The starting design was a 64-residue minibinder against a bacterial dioxygenase of the isopenicillin N synthase family.

Target: MPELRATLEAYRDRMAVLGHLVRLVALSLELDEDYFDEGFQDHVITTRLLHYPPQDGVGEGNELGAGAHTDWGLITRLYQDEVGGLEVLNADGEWVRAPHIPGTFVVNLGDLVPKLTNGLYLSNTHRVLNTTGVRRYSVPTFFDLDYDHVVTAVPTVLDENEQPGPGITTGDHLAEMLRRTYAAS

Starting design: MTREERREAREELLAELMNARGMRVVPKLPLGVFAVRLDPEAERAGDDLMKAFKRFMRDDLGVR

Modelled complex:
């Protein structure tokens, strides 16, 4: 696998500058740009290589690809092939297609963001519906805050008399999501 | 403003900040999804990775 490792490392190196998106989230919330920097001293970055096989009965049913879910961490950066199939659940409970745009990657907010923003930002529910009968490949990169970082609402999203809750650490949230996912199996 | 309108305004601000920092955000997709245009070197790195991944699946794991 030397070729695959080499191309993965080159990809990560080229894309590293785009990994500072959390600072832009801070600015969008009227916080100092470096507000979250202390939570990124030993952070977790995970890149996965995902393959979605074709289905024999193309075009039928919801069980044909990745099931509906939210991302568990802070920010997901997704590089995907041209097959598409990403859909996002809107506020009315309808699935809306997020089309593949050539030459782009997708940025999507994970579960830690609504916790940091008292629900001002959402972690969208999304799925992959592969009705084409063609194999689909994607390369998500997940950005998380430090495992021990306490995630609670930032002050700029709270009303004058509102206090942040006690929060949850990044690690405790991830462990809970793992328990929920694998306990159901 | 409604909660949803506040969220949409913040998502728009985030896209504007990304553009100001040199990330080329293609028109914001609805529902909190952002598409960011790659520079040519980043696009090549992504294409190279995807080709290597597909080749590995085909040649080493027998996936067609």
């Amino acid at each position: 696998m030397p070729e695959l490792r080499a191309t993965l490392e080159a990809y990560r190196d080229r894309m590293a500058v785009l990994g500072h998106l959390v600072r832009l989230v801070a600015l969008s919330l009227e916080l100092d740009e470096d507000y979250f920097d202390e939570g990124f001293q030993d952070h977790v970055i995970t890149t996965r290589l995902l393959h979605y096989p074709p289905q024999d009965g193309v075009g039928e049913g919801n069980e044909l690809g990745a099931g509906a879910h939210t991302d568990w961490g802070l920010i997901t950066r997704l590089y995907q092939d041209e097959v598409g199939g990403l859909e996002v659940l809107n506020a009315d409970g309808e699935w809306v297609r997020a089309p593949h745009i050539p030459g782009t990657f997708v940025v999507n907010l994970g579960d830690l963001v609504p916790k940091l923003t008292n629900g001002l930002y959402l972690s969208n529910t999304h799925r992959v519906l592969n009705t084409t009968g063609v194999r689909r490949y994607s390369v998500p990169t997940f950005f998380d805050l430090d495992y021990d970082h306490v995630v609670t609402a930032v002050p700029t999203v709270l009303d004058e008399n509102e206090q942040p809750g006690p929060g949850i650490t990044t690690g405790d949230h991830l462990a809970e999501m793992l328990r929920r996912t694998y306990a159901a199996s | 403003m409604t909660r949803e309108e506040r969220r949409e305004a913040r998502e728009e601000l985030l896209a504007e900040l990304m553009n100001a920092r040199g990330m080329r955000v293609v028109p914001k997709l609805p529902l909190g999804v952002f598409a960011v245009r790659l520079d040519p070197e980043a696009e090549r790195a992504g294409d190279d990775l995807m080709k290597a991944f597909k080749r590995f699946m085909r040649d080493d794991l027998g996936v067609r």

The binder's first helix lay against the target's L24, S28 and Y121. Its second strand paired with the target's F105 and V107, and its second helix ran across the target's Y11, Y79 and Y137. All structures and outcomes described here were computed, and none was tested experimentally. Each step altered the template, meaning the best design up to that point.

The first step combined G32N and L38S. G32 had grazed the target, while L38 had packed on the target's M15, Y79, G103, T104 and F105. The pair was expected to reduce affinity and was dropped. N32 gained a hydrogen bond to the target's L122 backbone, but S38 packed only on its F105, so the small polar side chain probably left a hydrophobic patch uncovered.

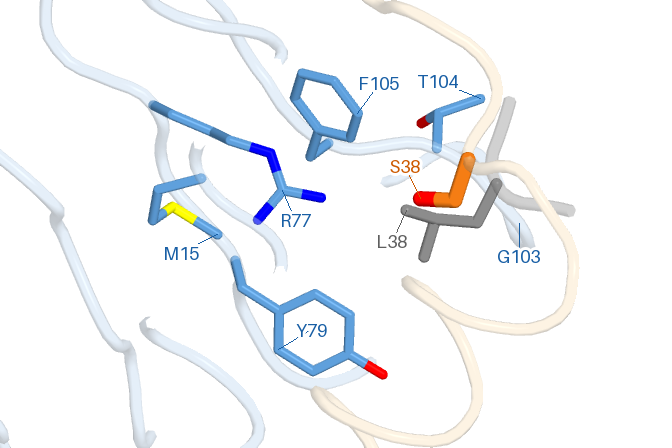
L38S beside the target's M15, Y79 and F105, with the old side chain gray, the new one orange and target residues blue. Throughout, dashed lines are the polar contacts of just the one model drawn; the description keeps to bonds found in a majority of the models.

Next came R7P, A45M, M50L and V63W, at positions touching the target's L120 to L122, R14, Y79 to D81 with Y137, and R135, respectively. The score was essentially unchanged, and the template stayed. P7 retained only the target's L122, while M45 and W63 added its A10 and H51; gains and losses may have cancelled.

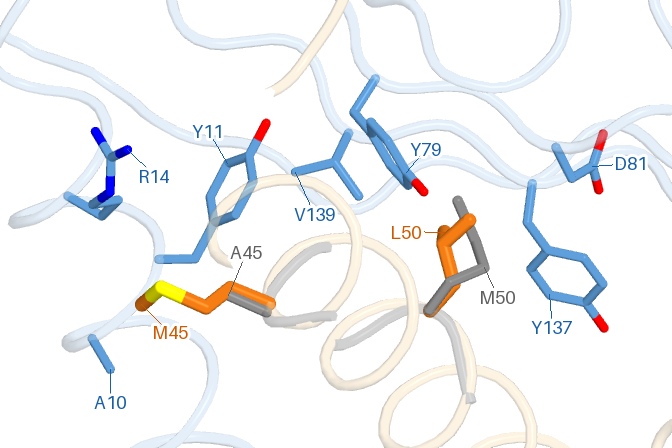
M50L and A45M with the target's R14, Y79 and Y137.

R10A and G46A followed. R10 had formed a salt bridge with the target's E30 and a hydrogen bond to its S28 backbone; G46 had made little contact. This design outperformed in silico and became the template. A10 gave up both bonds but still held the target's Y121, and A46 packed on its Y11, Y79 and F105. Alanine favors helices more than glycine does and plausibly filled a small gap, though neither change was tested alone.

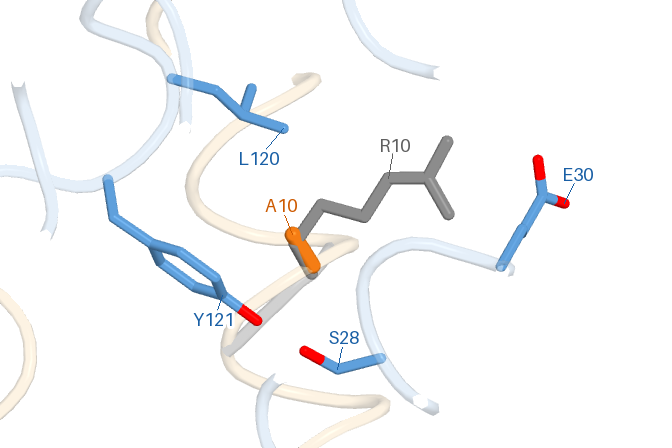
R10A near the target's S28, E30 and Y121.

R7K and F56L replaced residues resting on the target's L120 to L122 and on its M1 and L4, respectively. The result was a poorer predicted binder and was set aside. K7 touched only the target's L120, and L56 scarcely reached its L4. Since an earlier proline at position 7 had shed contacts without a net cost, the missing aromatic ring was the likelier cause.

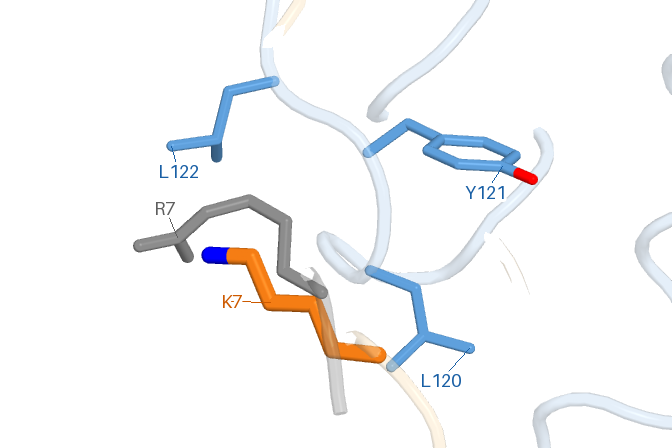
R7K beside the target's L120, Y121 and L122.

The fifth step introduced L29Y, L31Y, F34W and A42V. L29 had touched the target's A98, L31 its N90 and N124, and F34 its V107, while A42 had made only glancing contact. Together they were predicted to stabilize the complex, and all were carried forward. Y29 hydrogen-bonded to the target's backbone at A98 and P99, W34 extended to its L109, and V42 met its R14, although Y31 sat loosely. Broader aromatic coverage around the strands may explain the gain.

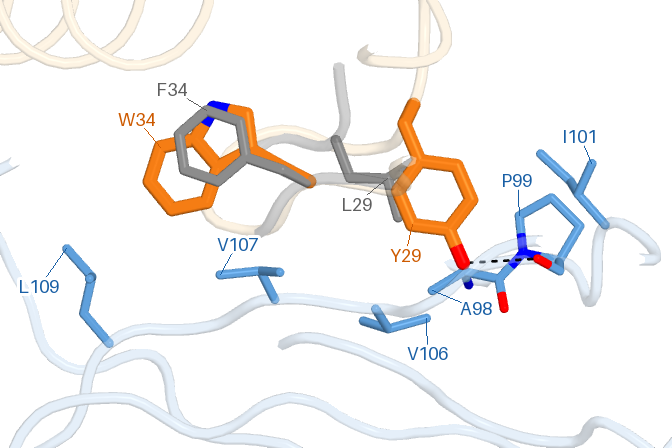
L29Y and F34W with the target's A98, P99, V107 and L109.

E11R and L14A altered neighbors on the target's Y121, of which L14 also covered its L24 and V25. The variant was inferior by the score and was discarded. Both new residues merely brushed the target's Y121, suggesting that alanine was too short for this hydrophobic surface, though the charge reversal could also have contributed.

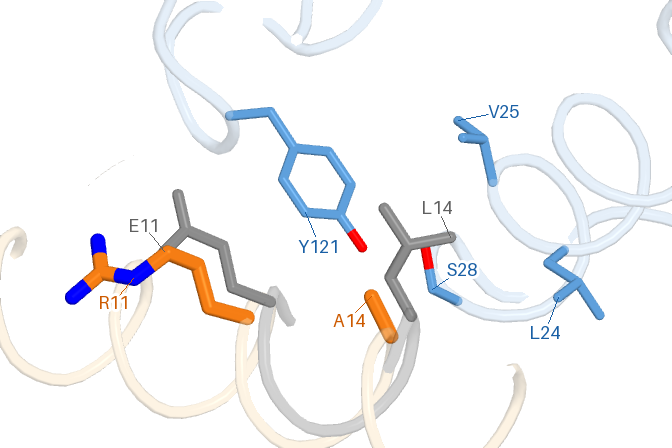
L14A and E11R facing the target's L24, V25 and Y121.

R6K, R7E and L49Y were then made together. R6 had been peripheral, R7 had lain along the target's L120 to L122, and the binder's L49 had nestled among the target's T7, L8, Y11, L49 and V139. The design underperformed in silico, leaving the template in place. K6 stayed peripheral and E7 nearly lost contact. Y49 added the target's L4, but its bulk and hydroxyl may have suited this mostly nonpolar pocket poorly.

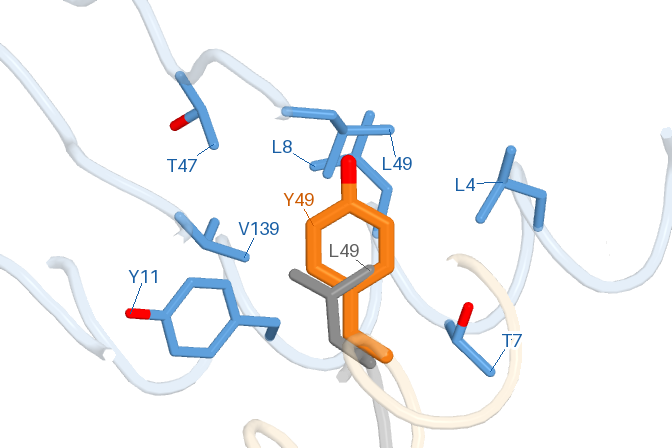
L49Y among the target's L4, L8, Y11 and V139.

In the eighth step, R7V, L14I, A35K and E43Q were combined. R7 and L14 had shared the target's Y121, A35 had skimmed its T104, and E43 had touched its G103. Affinity was expected to fall, so none was kept. K35 hydrogen-bonded to the target's A98 and P99 backbone, and Q43 to its Y79. However, V7, A10 and E11 lost interactions with the target's Y121, so a loosened first helix perhaps outweighed the new bonds.

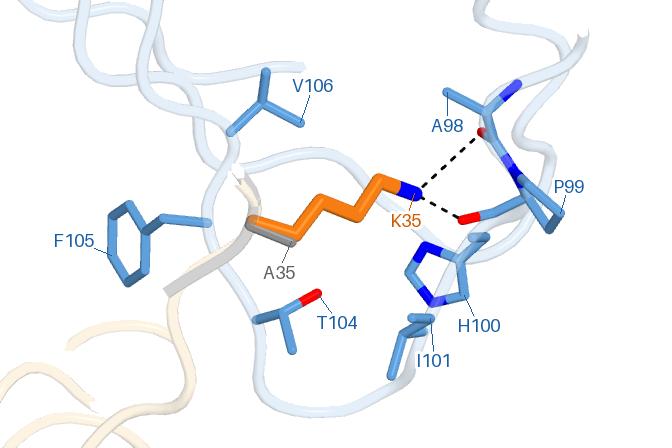
A35K near the target's A98, P99, I101 and V106.

Y29L, P30H, L38K and M50F came next. Y29 and P30 had covered the target's A98 and P99, L38 its F105, and M50 its Y79 to D81 and Y137. This was a far poorer predicted binder and was abandoned. L29 lost the tyrosine's hydrogen bonds, H30 shifted to the target's V88 to N90, and K38 and F50 both gained contacts. The contacts did not explain so large a drop, though a charge beside the target's F105 may have been costly.

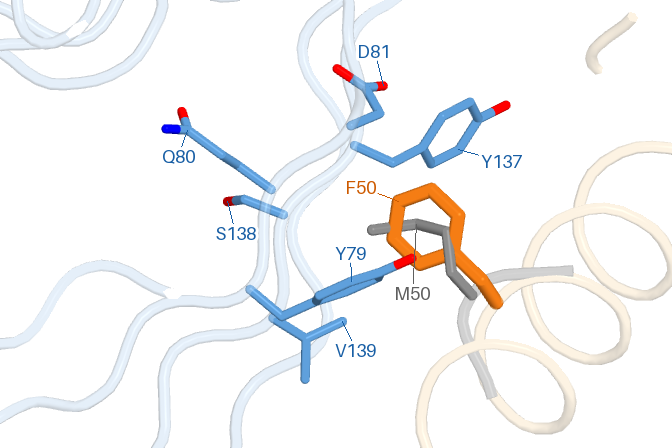
M50F with the target's Y79, D81, Y137 and V139.

W34N, V36W and A45W changed the residues paired with the target's V107 and F105, and an alanine on its Y11. They were predicted to destabilize the complex greatly and were not retained. N34 lost both its packing and its backbone pairing, W36 reached the target's L21, and W45 turned to its R14. Disruption of the shared sheet was the most plausible reason.

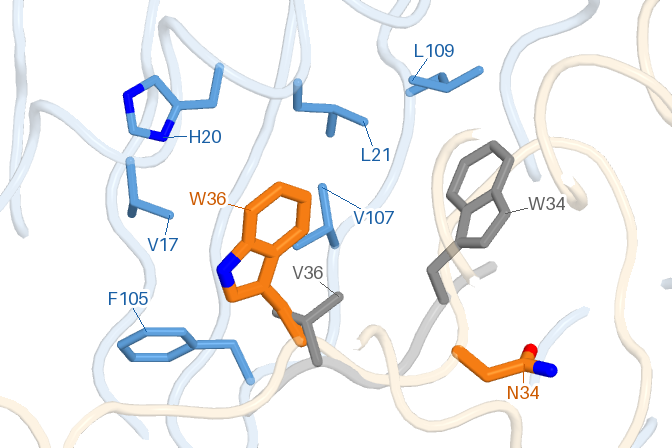
V36W and W34N near the target's L21, F105, V107 and L109.

The following step made D48E, L49F, M50P and K54Q in the second helix. D48 had grazed the target's T7, the binder's L49 had filled the pocket by the target's Y11, and M50 and K54 had touched its Y137. The design underperformed badly in silico and was rejected. E48, F49 and Q54 kept their predecessors' contacts, but P50 held only the target's Y79. Proline lacks a backbone NH and probably distorted the helix.

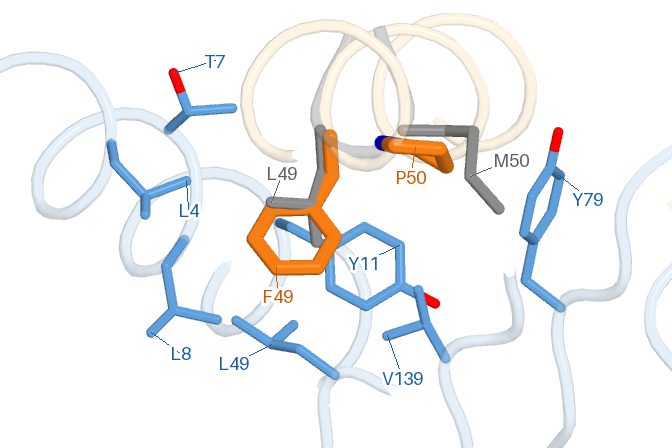
L49F and M50P with the target's L8, Y11, Y79 and V139.

R6L and L14I replaced an arginine near the target's L120 and the leucine on its L24, V25 and Y121. Predicted affinity barely moved, and the template stood. L6 packed on the target's L120, and I14 exchanged its L24 and V25 for its S28, suggesting some latitude among branched hydrophobic residues there.

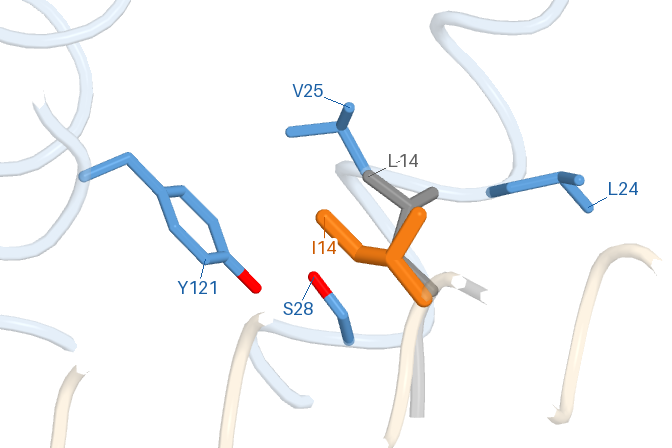
L14I beside the target's L24, V25, S28 and Y121.

L13K, Y29F and M50L involved residues on the target's S28, its A98 and P99, and its Y79 and Y137, respectively. The variant scored level with the template and was not adopted. Packing was largely preserved, and F29 lacked the tyrosine's hydrogen bonds, implying that the hydroxyl was dispensable.

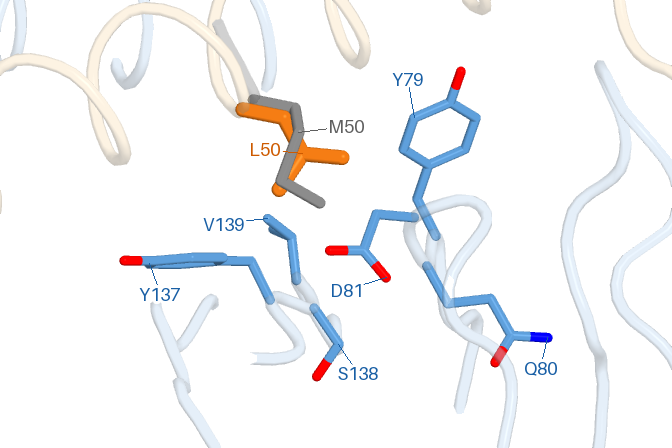
M50L with the target's Y79, D81 and Y137.

P27R, D48E and F56Y followed. P27 had lacked any steady contact, D48 had skimmed the target's T7, and F56 had covered its M1 and L4. The combination was expected to enhance affinity and became the template. R27 reached the target's I101, while E48 and Y56 kept the old contacts. P30 also settled on the target's V88, N90 and N124 as Y29 lost some contacts, so the benefit may have come from reseating this segment.

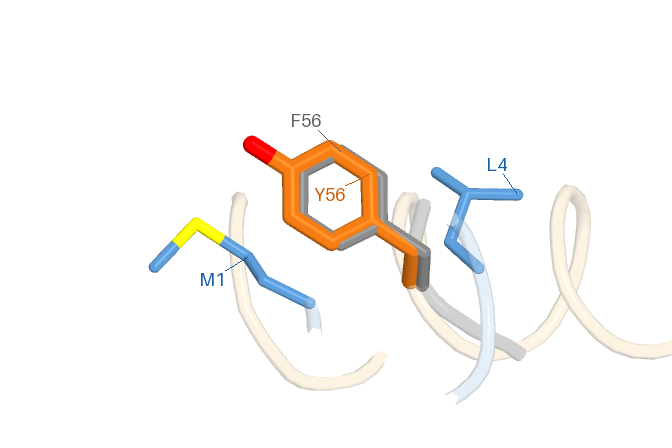
F56Y against the target's M1 and L4.

L14R, Y29I and A45F altered residues on the target's L24, V25 and Y121, its A98 and P99, and its Y11, respectively. The design was inferior by the score and went no further. R14 of the binder lost the target's Y121 and brought a charge among its L24, V25 and L109, which was probably unfavorable. I29 traded the target's P99 for its V88, and F45 added its A10 and R14.

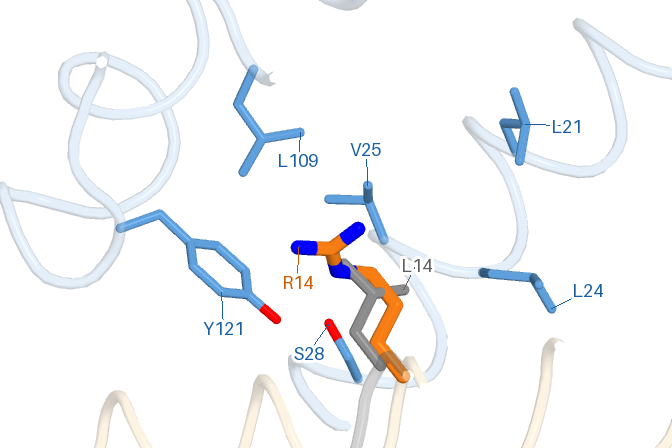
L14R among the target's L24, V25, L109 and Y121.

L13Y, R21Y, V36I and M50L were then combined. L13 had touched the target's S28, R21 its L24 and E33, V36 its F105 and V107, and M50 its Y79 and Y137. In silico performance was about the same, so the template remained. Y21 lost the salt bridge to the target's E33, while I36 kept the strand pairing and added packing on its F105, possibly in compensation.

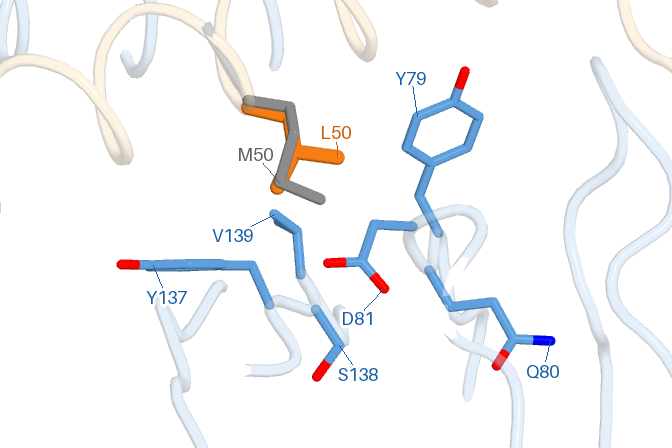
M50L beside the target's Y79, D81, Y137 and S138.

The best design overall came from the fourteenth step and was a far better predicted binder than the start. It carried R10A, P27R, L29Y, L31Y, F34W, A42V, G46A, D48E and F56Y.

Final design: MTREERREAAEELLAELMNARGMRVVRKYPYGVWAVRLDPEVERAADELMKAFKRYMRDDLGVR

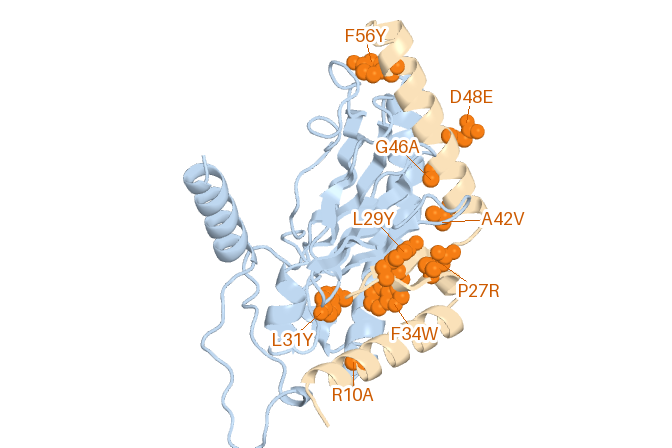
The final complex, with the target pale blue, the binder pale orange and the changed side chains as orange spheres.

The predictions favored a binder whose strand paired with the target's F105 and V107, using an aromatic residue at binder position 34 and valine or isoleucine at 36. On the first helix, they favored alanine at 10 and leucine or isoleucine at 14, beside the target's Y121. The second helix did best with alanine at 46, leucine at 49 by the target's Y11, methionine or leucine at 50 between its Y79 and Y137, and an aromatic ring at 56 on its L4. A ring at 29 and leucine at 38 completed the nonpolar cover.

Because changes came in groups, these preferences remain inferences. The predictions disfavored designs with small polar or charged residues on the hydrophobic patches, aromatic residues at 45 or 49, or proline within the second helix, and additional contacts alone did not ensure a better predicted binder.